# Nanobody variants against a bacterial phage protein

The target is a phage protein from bacteria.

Target sequence: MSDTLFDEAMLREIVANQLSERNPPHTTATLLRLTMKGMSRDEATDYIVCALAAELMAMEADGAPFNLERYQGFLDTLPEMPWADDEE

Starting nanobody, numbered sequentially along the chain: QVQLVESGGALVQPGGSLRLSCAASGFTVRYSTMRWYRQAPGKEREWVAYIRPLLGSTSYEDSVKGRFTISRDDARNTVYLQMNSLKPEDTAVYYCAKKLGPASPDEDYSWGQGTQVTVSS

Here is the predicted structure of the unmutated complex.
Amino acid sequence: MSDTLFDEAMLREIVANQLSERNPPHTTATLLRLTMKGMSRDEATDYIVCALAAELMAMEADGAPFNLERYQGFLDTLPEMPWADDEE
Amino acid sequence: QVQLVESGGALVQPGGSLRLSCAASGFTVRYSTMRWYRQAPGKEREWVAYIRPLLGSTSYEDSVKGRFTISRDDARNTVYLQMNSLKPEDTAVYYCAKKLGPASPDEDYSWGQGTQVTVSS
């Protein structure tokens, strides 16, 4: 169980920093991919925040450090979010 | 830490209506799939409805479709279940749920304590 709070403002700041620094570069690539398909920048950012939240939750569940490859995998699924939909 | 607190359960007559609430803390409901489950006496817990992150598209178990509506209030970080045309078979403890981790093939959820709904004449 983690004491970390994932409020919206903190998540959005983390994504904004990733975009401005192009680090990881996959975040910027994902934003471009989503917006090139017609999504607004604000909407694309919301989806990226969802992927970041999924990685942070997985970190807490595993007790492990941030996993860049897993995060990139979540980003690659967008706008689909398989973690948000159970397979059934 | 993730906490979910359900409320609004009551005794109602068949055909009545109730609205259940789920106050969430420790995460942001707007970015999560939120779910309602129910468990009737002597039965396994069953899925009722969910609402997806962001745009908030919804899905319902067949027996409640058209009668129940899941919704959320992002400003209050709260999820609702509006239940109309209640039937005796809707009698159950209703639980709000959030999936904890995406890595497992099994469902691993945080649950509230539940709220009792009883539909009886």

All structures and changes in binding described here are computed predictions, and none has been measured.

## 1. Asparagine in place of Arg52

Arg52, in the binder's CDR2, forms a salt bridge with target Asp85. With asparagine there, computed binding goes down sharply from that of the starting design, and the variant cannot be placed reliably on the target. A short, neutral amide probably lacks both the reach and the charge to hold the target's acidic tail.

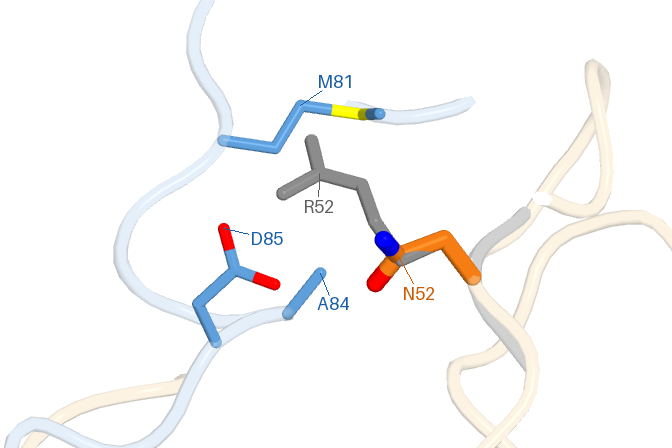
Asparagine (orange) in place of Arg52 (gray), overlaid on the starting pose, with target Met81, Ala84 and Asp85 in blue. Throughout, dashed lines are the polar contacts of just the one model drawn; only those that persist from model to model count as bonds in the text.

## 2. Asparagine in place of Gly101

Gly101 in CDR3 has no lasting contact with the target. Computed binding goes up markedly with asparagine, and this variant becomes the current lead. Asn101 rests against target Ala58 and Ala61 and hydrogen-bonds to Asp62, while binder Pro102 gains contact with target Ala54 and Met57. The small alanines appear to leave room for a side chain that can reach the acid beside them.

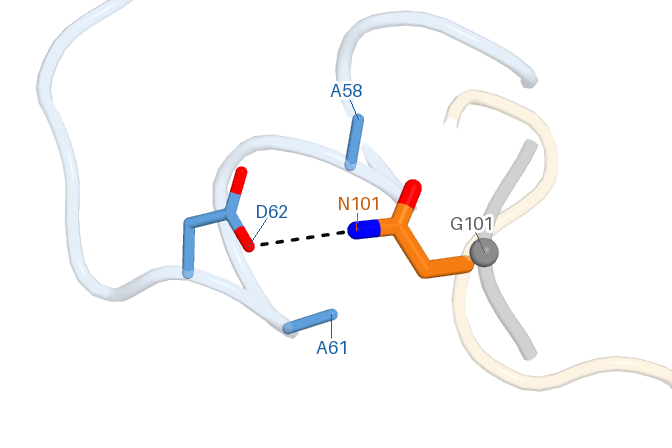
Asparagine in place of Gly101, with target Ala58, Ala61 and Asp62.

## 3. Lysine in place of Ala103

Ala103 in CDR3 grazes target Ala58, Arg70 and Phe74. Lysine sends computed binding down relative to the current lead. It lies against target Arg70, and binder Pro102 picks up contact with target Ala58. Bringing positive charges together may cost more than the added packing returns.

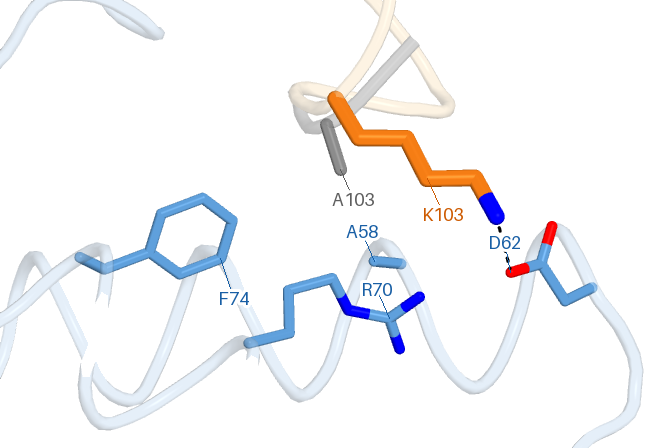
Lysine in place of Ala103, with target Ala58, Asp62, Arg70 and Phe74.

## 4. Alanine in place of Tyr109

Tyr109 in CDR3 makes only marginal contact with target Asp86. When it is cut back to alanine, computed binding goes down steeply. Ala109 has no persistent target contact, but so small a loss does not explain the result. The ring may instead support the conformation of CDR3.

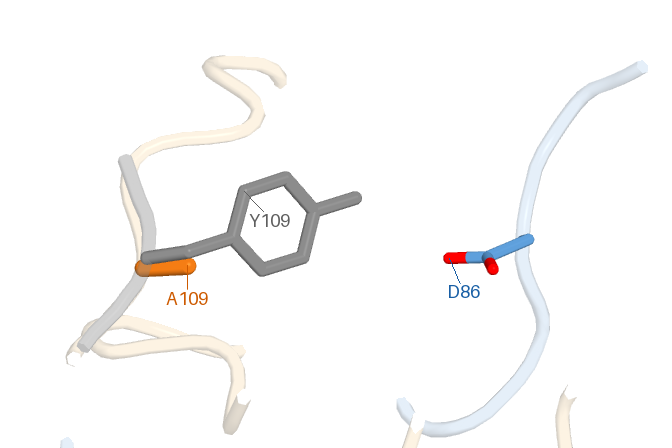
Alanine in place of Tyr109, with target Asp86.

## 5. Asparagine in place of Leu100

Leu100 in CDR3 brushes target Met57 and Ala61. Computed binding goes down with asparagine. The same light contacts remain, and binder Ala103 gains packing against target Phe74, but binder Thr28 loses a hydrogen bond to the backbone of target Glu8. The local contacts offer no clear cause; leucine might help shape the loop.

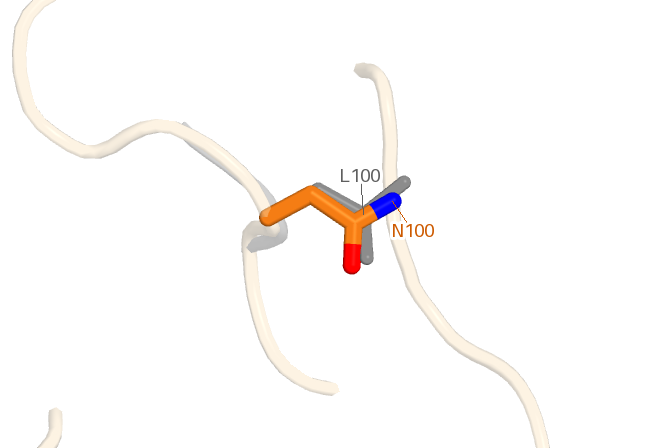
Asparagine in place of Leu100, with no target residue near enough to draw.

## 6. Tyrosine in place of Leu54

Leu54 in CDR2 sits against Asp46, Tyr47 and Cys50 on a target helix. Tyrosine takes computed binding down by a wide margin. It keeps those partners, reaches target Glu43 and hydrogen-bonds to Asp46, yet the binder shifts and its Pro102 loses contact with target Trp83. The ring seems too large to fit without disturbing the rest of the interface.

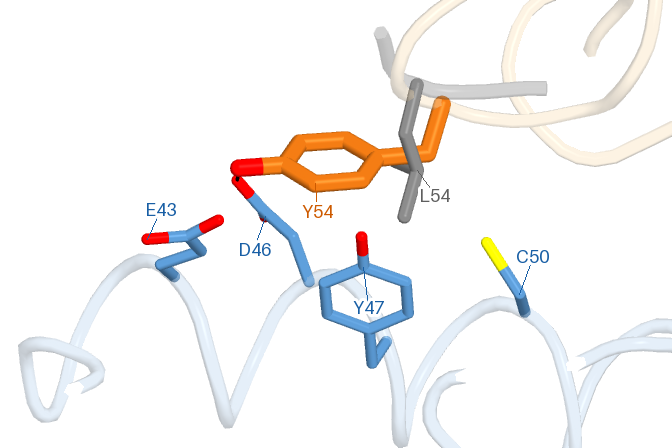
Tyrosine in place of Leu54, with target Glu43, Asp46, Tyr47 and Cys50.

## 7. Tyrosine in place of Pro102

Pro102 in CDR3 occupies a hydrophobic patch formed by target Ala54, Met57 and Trp83. In this variant, computed binding goes far down. Tyr102 contacts target Ala54, Trp83 and Ala84 but no longer packs against Met57. The patch probably suits a compact nonpolar side chain better than a long ring with a polar tip.

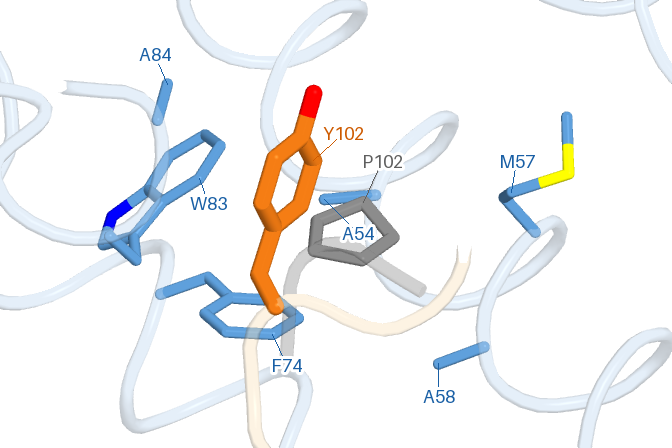
Tyrosine in place of Pro102, with target Ala54, Met57, Trp83 and Ala84 among the residues drawn.

## 8. Methionine in place of Tyr31

Tyr31 in CDR1 hydrogen-bonds to target Glu8 and nestles among Glu8, Leu11, Val49 and Cys50. With methionine, computed binding goes down heavily, and no dependable arrangement of the complex emerges. A flexible thioether presumably replaces neither the ring's broad surface nor its hydroxyl.

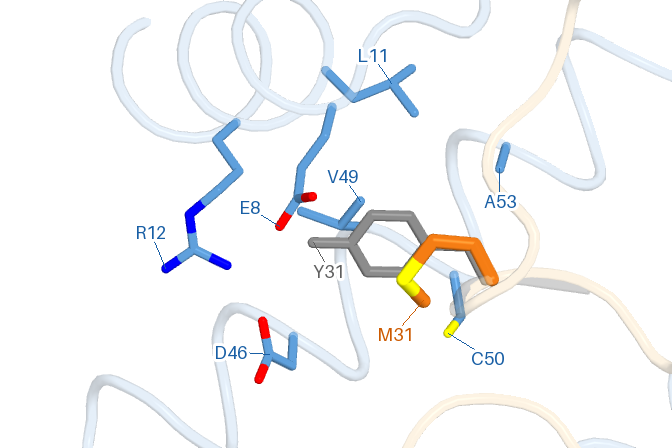
Methionine in place of Tyr31, overlaid on the current lead's pose, with target residues including Glu8, Leu11, Val49 and Cys50.

## 9. Lysine in place of Leu55

Leu55 in CDR2 only skims target Tyr47. Lysine brings computed binding up, and it joins Asn101 in the current lead. The new side chain forms a salt bridge with target Glu43. The likely benefit is that a hydrophobic residue with little to cover gives way to a charge that complements the nearby acid.

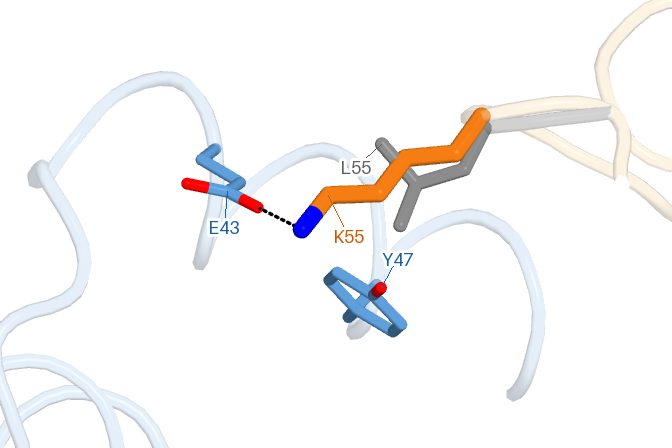
Lysine in place of Leu55, with target Glu43 and Tyr47.

## 10. Alanine in place of Pro53

Pro53 in CDR2 lies against target Met81 and Ala84. Computed binding goes down on the change to alanine. Ala53 makes only glancing contact with target Cys50 and Met81, although binder Pro102 gains target Ala58. The proline ring probably fills space that a methyl group cannot, and it may also stiffen CDR2.

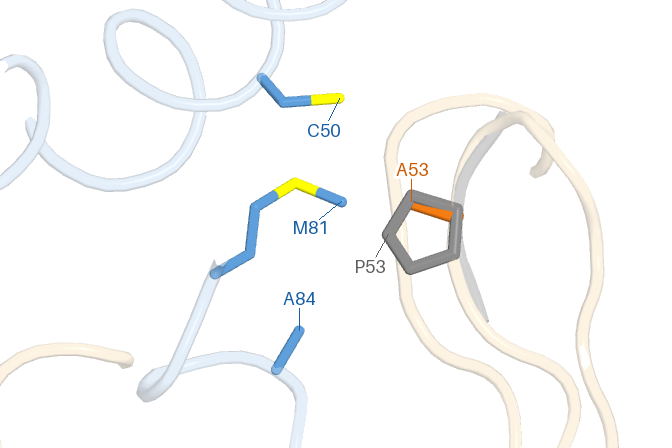
Alanine in place of Pro53, with target Cys50, Met81 and Ala84.

## 11. Edits at positions 27, 32, 102 and 107

This variant has glycine in place of Phe27 and phenylalanine in place of Ser32 in CDR1, with valine in place of Pro102 and arginine in place of Glu107 in CDR3. Phe27 grazes target Phe6 and Met57, and Ser32 grazes the same methionine. Pro102 contacts target Ala54, Met57 and Trp83, while Glu107 lies near the similarly charged target Glu88.

Computed binding goes up, and all four edits pass into the current lead. The Gly27 backbone hydrogen-bonds to target Asp7, Phe32 settles against target Phe6, Ala53 and Met57, and Val102 keeps proline's partners. Arg107 lightly meets target Asp86 and Glu87. Elsewhere, binder Thr28 now bonds to the backbone of target Phe6 through its own backbone, and binder Arg30 comes near the positive target Arg12. Binder Tyr31 and Lys98 lose packing against target Leu11 and Met57, respectively. Added hydrophobic burial and relief of repulsion at the acidic tail are plausible contributors, but no edit can be credited alone.

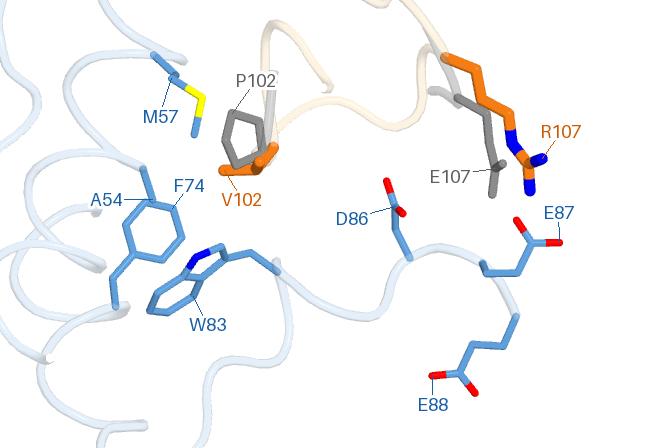
Valine in place of Pro102 and arginine in place of Glu107, with target residues including Ala54, Met57, Trp83 and Asp86 to Glu88.

## 12. Edits at positions 31, 32, 33 and 102

CDR1 receives phenylalanine in place of Tyr31, tyrosine in place of Phe32 and serine in place of Thr33, and CDR3 receives proline in place of Val102. In the current lead, Tyr31 hydrogen-bonds to target Glu8 and Asp46, and Thr33 to the backbone of target Ala84. Phe32 and Val102 cover the nonpolar surface around target Met57.

Together the edits move computed binding down. Phe31 retains most of the ring's packing but lacks its hydrogen bonds, and binder Gly27 loses its bond to target Asp7. Tyr32, Ser33 and Pro102 all preserve their predecessors' contacts. The missing hydroxyl at position 31 is therefore a reasonable suspect, though its effect is not isolated.

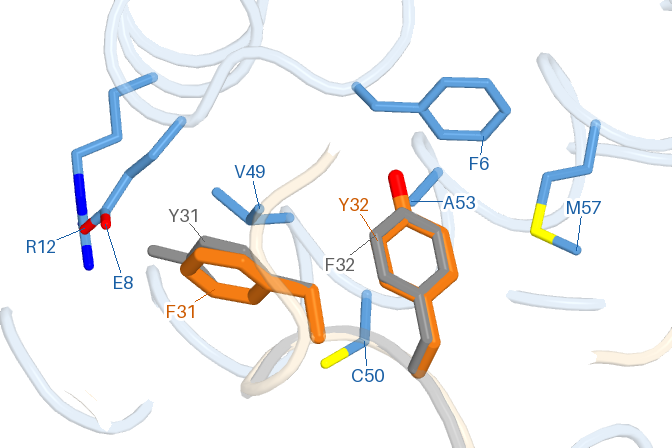
Phenylalanine in place of Tyr31 and tyrosine in place of Phe32, with target residues including Phe6, Glu8, Val49, Cys50 and Met57.

## 13. Edits at positions 31, 32, 102 and 107

Here the binder has phenylalanine in place of Tyr31, alanine in place of Phe32, proline in place of Val102 and glycine in place of Arg107. In CDR1, Tyr31 bonds to target Glu8 and Asp46, and Phe32 covers target Phe6, Ala53 and Met57. In CDR3, Val102 meets target Ala54, Met57 and Trp83, while Arg107 brushes the acidic tail.

Against the current lead, computed binding goes down. Phe31 makes no hydrogen bonds, Ala32 scarcely reaches target Met57, and Gly107 has no stable partner, although Pro102 retains valine's contacts. Binder Gly27 and Thr28 also lose contacts along target Phe6 to Glu8. A looser hold by CDR1 is the likely cause, but the edits cannot be separated.

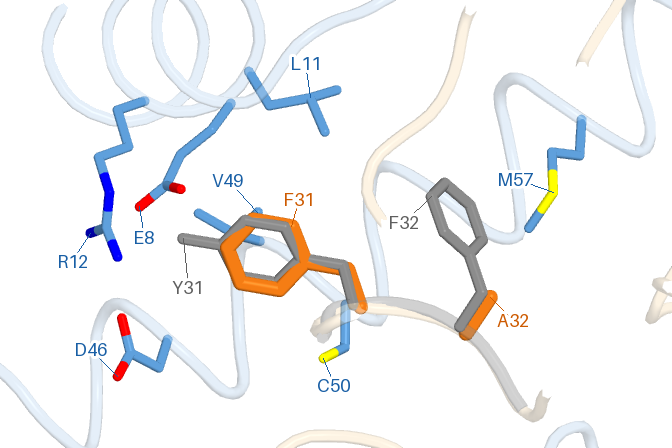
Phenylalanine in place of Tyr31 and alanine in place of Phe32, with target residues including Glu8, Asp46, Val49, Cys50 and Met57.

## 14. Edits at positions 33, 54, 101 and 107

The edits span all three CDRs: serine in place of Thr33, phenylalanine in place of Leu54, and glycine in place of both Asn101 and Arg107. Thr33 bonds to the backbone of target Ala84, and Leu54 contacts target Asp46, Tyr47 and Cys50. Asn101 engages target Ala58, Ala61 and Asp62, and Arg107 skims target Asp86 and Glu87.

Computed binding goes down substantially. Ser33 keeps the backbone bond and Phe54 extends to target Glu43, but Gly101 gives up the bond to target Asp62 and Gly107 has no lasting contact. Binder Gly27 and Thr28 also lose hydrogen bonds. Removing Asn101 and placing a ring at position 54 may both contribute, in keeping with variants 2 and 6.

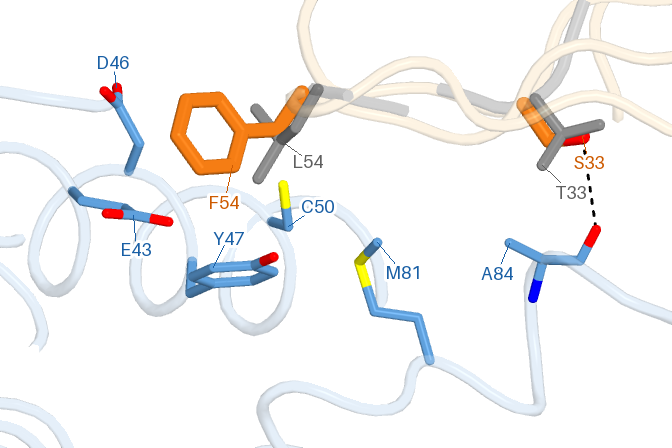
Phenylalanine in place of Leu54 and serine in place of Thr33, with target Glu43, Asp46, Tyr47, Cys50, Met81 and Ala84.

## 15. Tyrosine in place of Lys98

Lys98 in CDR3 has only faint contact with target Met57 in the current lead. Computed binding is essentially unchanged with tyrosine, and the edit is not kept. Tyr98 packs against that methionine and binder Val2 meets target Phe6, but binder Asn101 and Val102 lose packing against target Ala61 and Met57, respectively. The gains and losses appear to cancel.

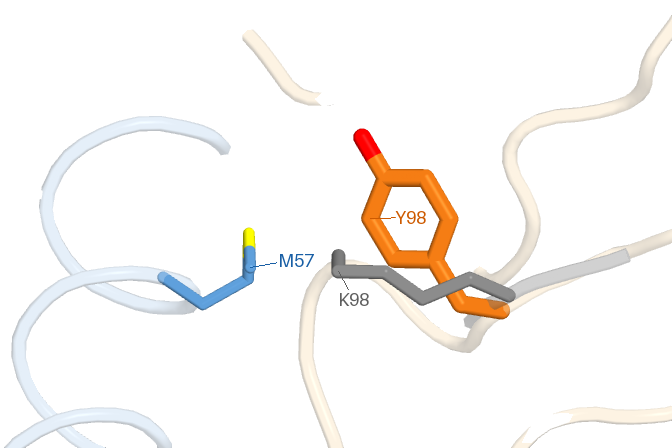
Tyrosine in place of Lys98, with target Met57.

## 16. Edits at positions 33, 53, 54 and 100

This variant combines isoleucine in place of Thr33 in CDR1, leucine in place of Pro53 and phenylalanine in place of Leu54 in CDR2, and asparagine in place of Leu100 in CDR3. Thr33 bonds to the backbone of target Ala84, and Pro53 rests on target Met81 and Ala84. Leu54 lies along target Asp46, Tyr47 and Cys50, while Leu100 grazes target Met57 and Ala61.

The combination drives computed binding far down, leaving the binder's placement too uncertain to assign contacts. Isoleucine lacks threonine's hydroxyl, and larger neighbors at positions 53 and 54 may crowd the target. Asn100 is also unfavorable alone, but each edit's share is unknown.

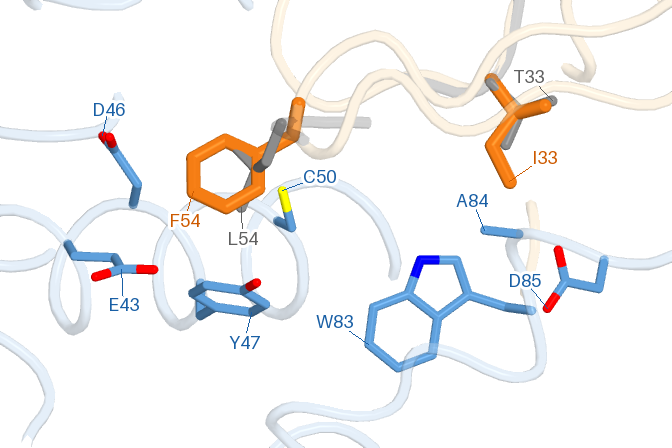
Phenylalanine in place of Leu54 and isoleucine in place of Thr33, overlaid on the current lead's pose, with target residues including Asp46, Tyr47, Cys50 and Ala84.

## The best design and what the predictions favor

Variant 11 ranks highest, with a confidently modelled interface and computed binding far above that of the starting design. It differs from the start in carrying Gly27, Phe32, Lys55, Asn101, Val102 and Arg107.

Final sequence: QVQLVESGGALVQPGGSLRLSCAASGGTVRYFTMRWYRQAPGKEREWVAYIRPLKGSTSYEDSVKGRFTISRDDARNTVYLQMNSLKPEDTAVYYCAKKLNVASPDRDYSWGQGTQVTVSS

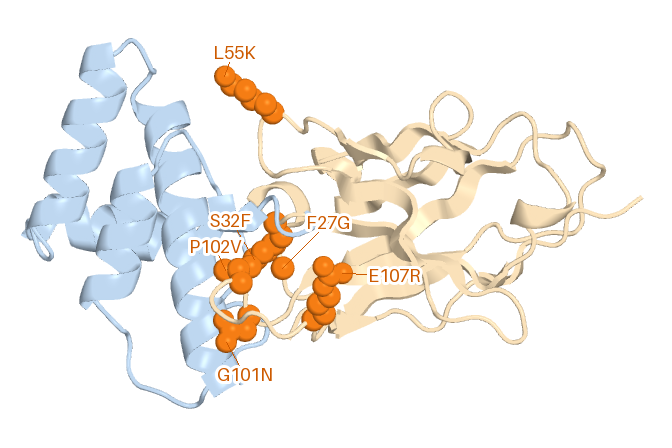
The final complex, with the target in pale blue, the binder in pale orange and side chains that differ from the start as orange spheres.

The predictions favor positive side chains facing this target's acids. Binder Arg52 pairs with target Asp85, binder Arg35 and Lys99 with target Asp86, and binder Arg30 with target Glu8 and Asp46. Lysine is also preferred to leucine at position 55, although its bridge to target Glu43 is not among the final design's contacts.

On the nonpolar surfaces, the predictions favor a close match in size: proline at binder position 53, leucine at 54, and compact valine or proline at 102. CDR1 does best with tyrosine at 31, which combines packing with hydrogen bonds, and with phenylalanine at 32, though the latter is tested only alongside other edits. Small polar residues complete the interface, with Thr33 bonding to the backbone of target Ala84 and Asn101 to target Asp62.

The predictions disfavor aromatic bulk at binder positions 54 and 102, lysine at 103 beside target Arg70, and the loss of Arg52 or Tyr31. They also favor keeping binder Leu100 and Tyr109, whose replacement lowers computed binding even though both make little direct contact with the target.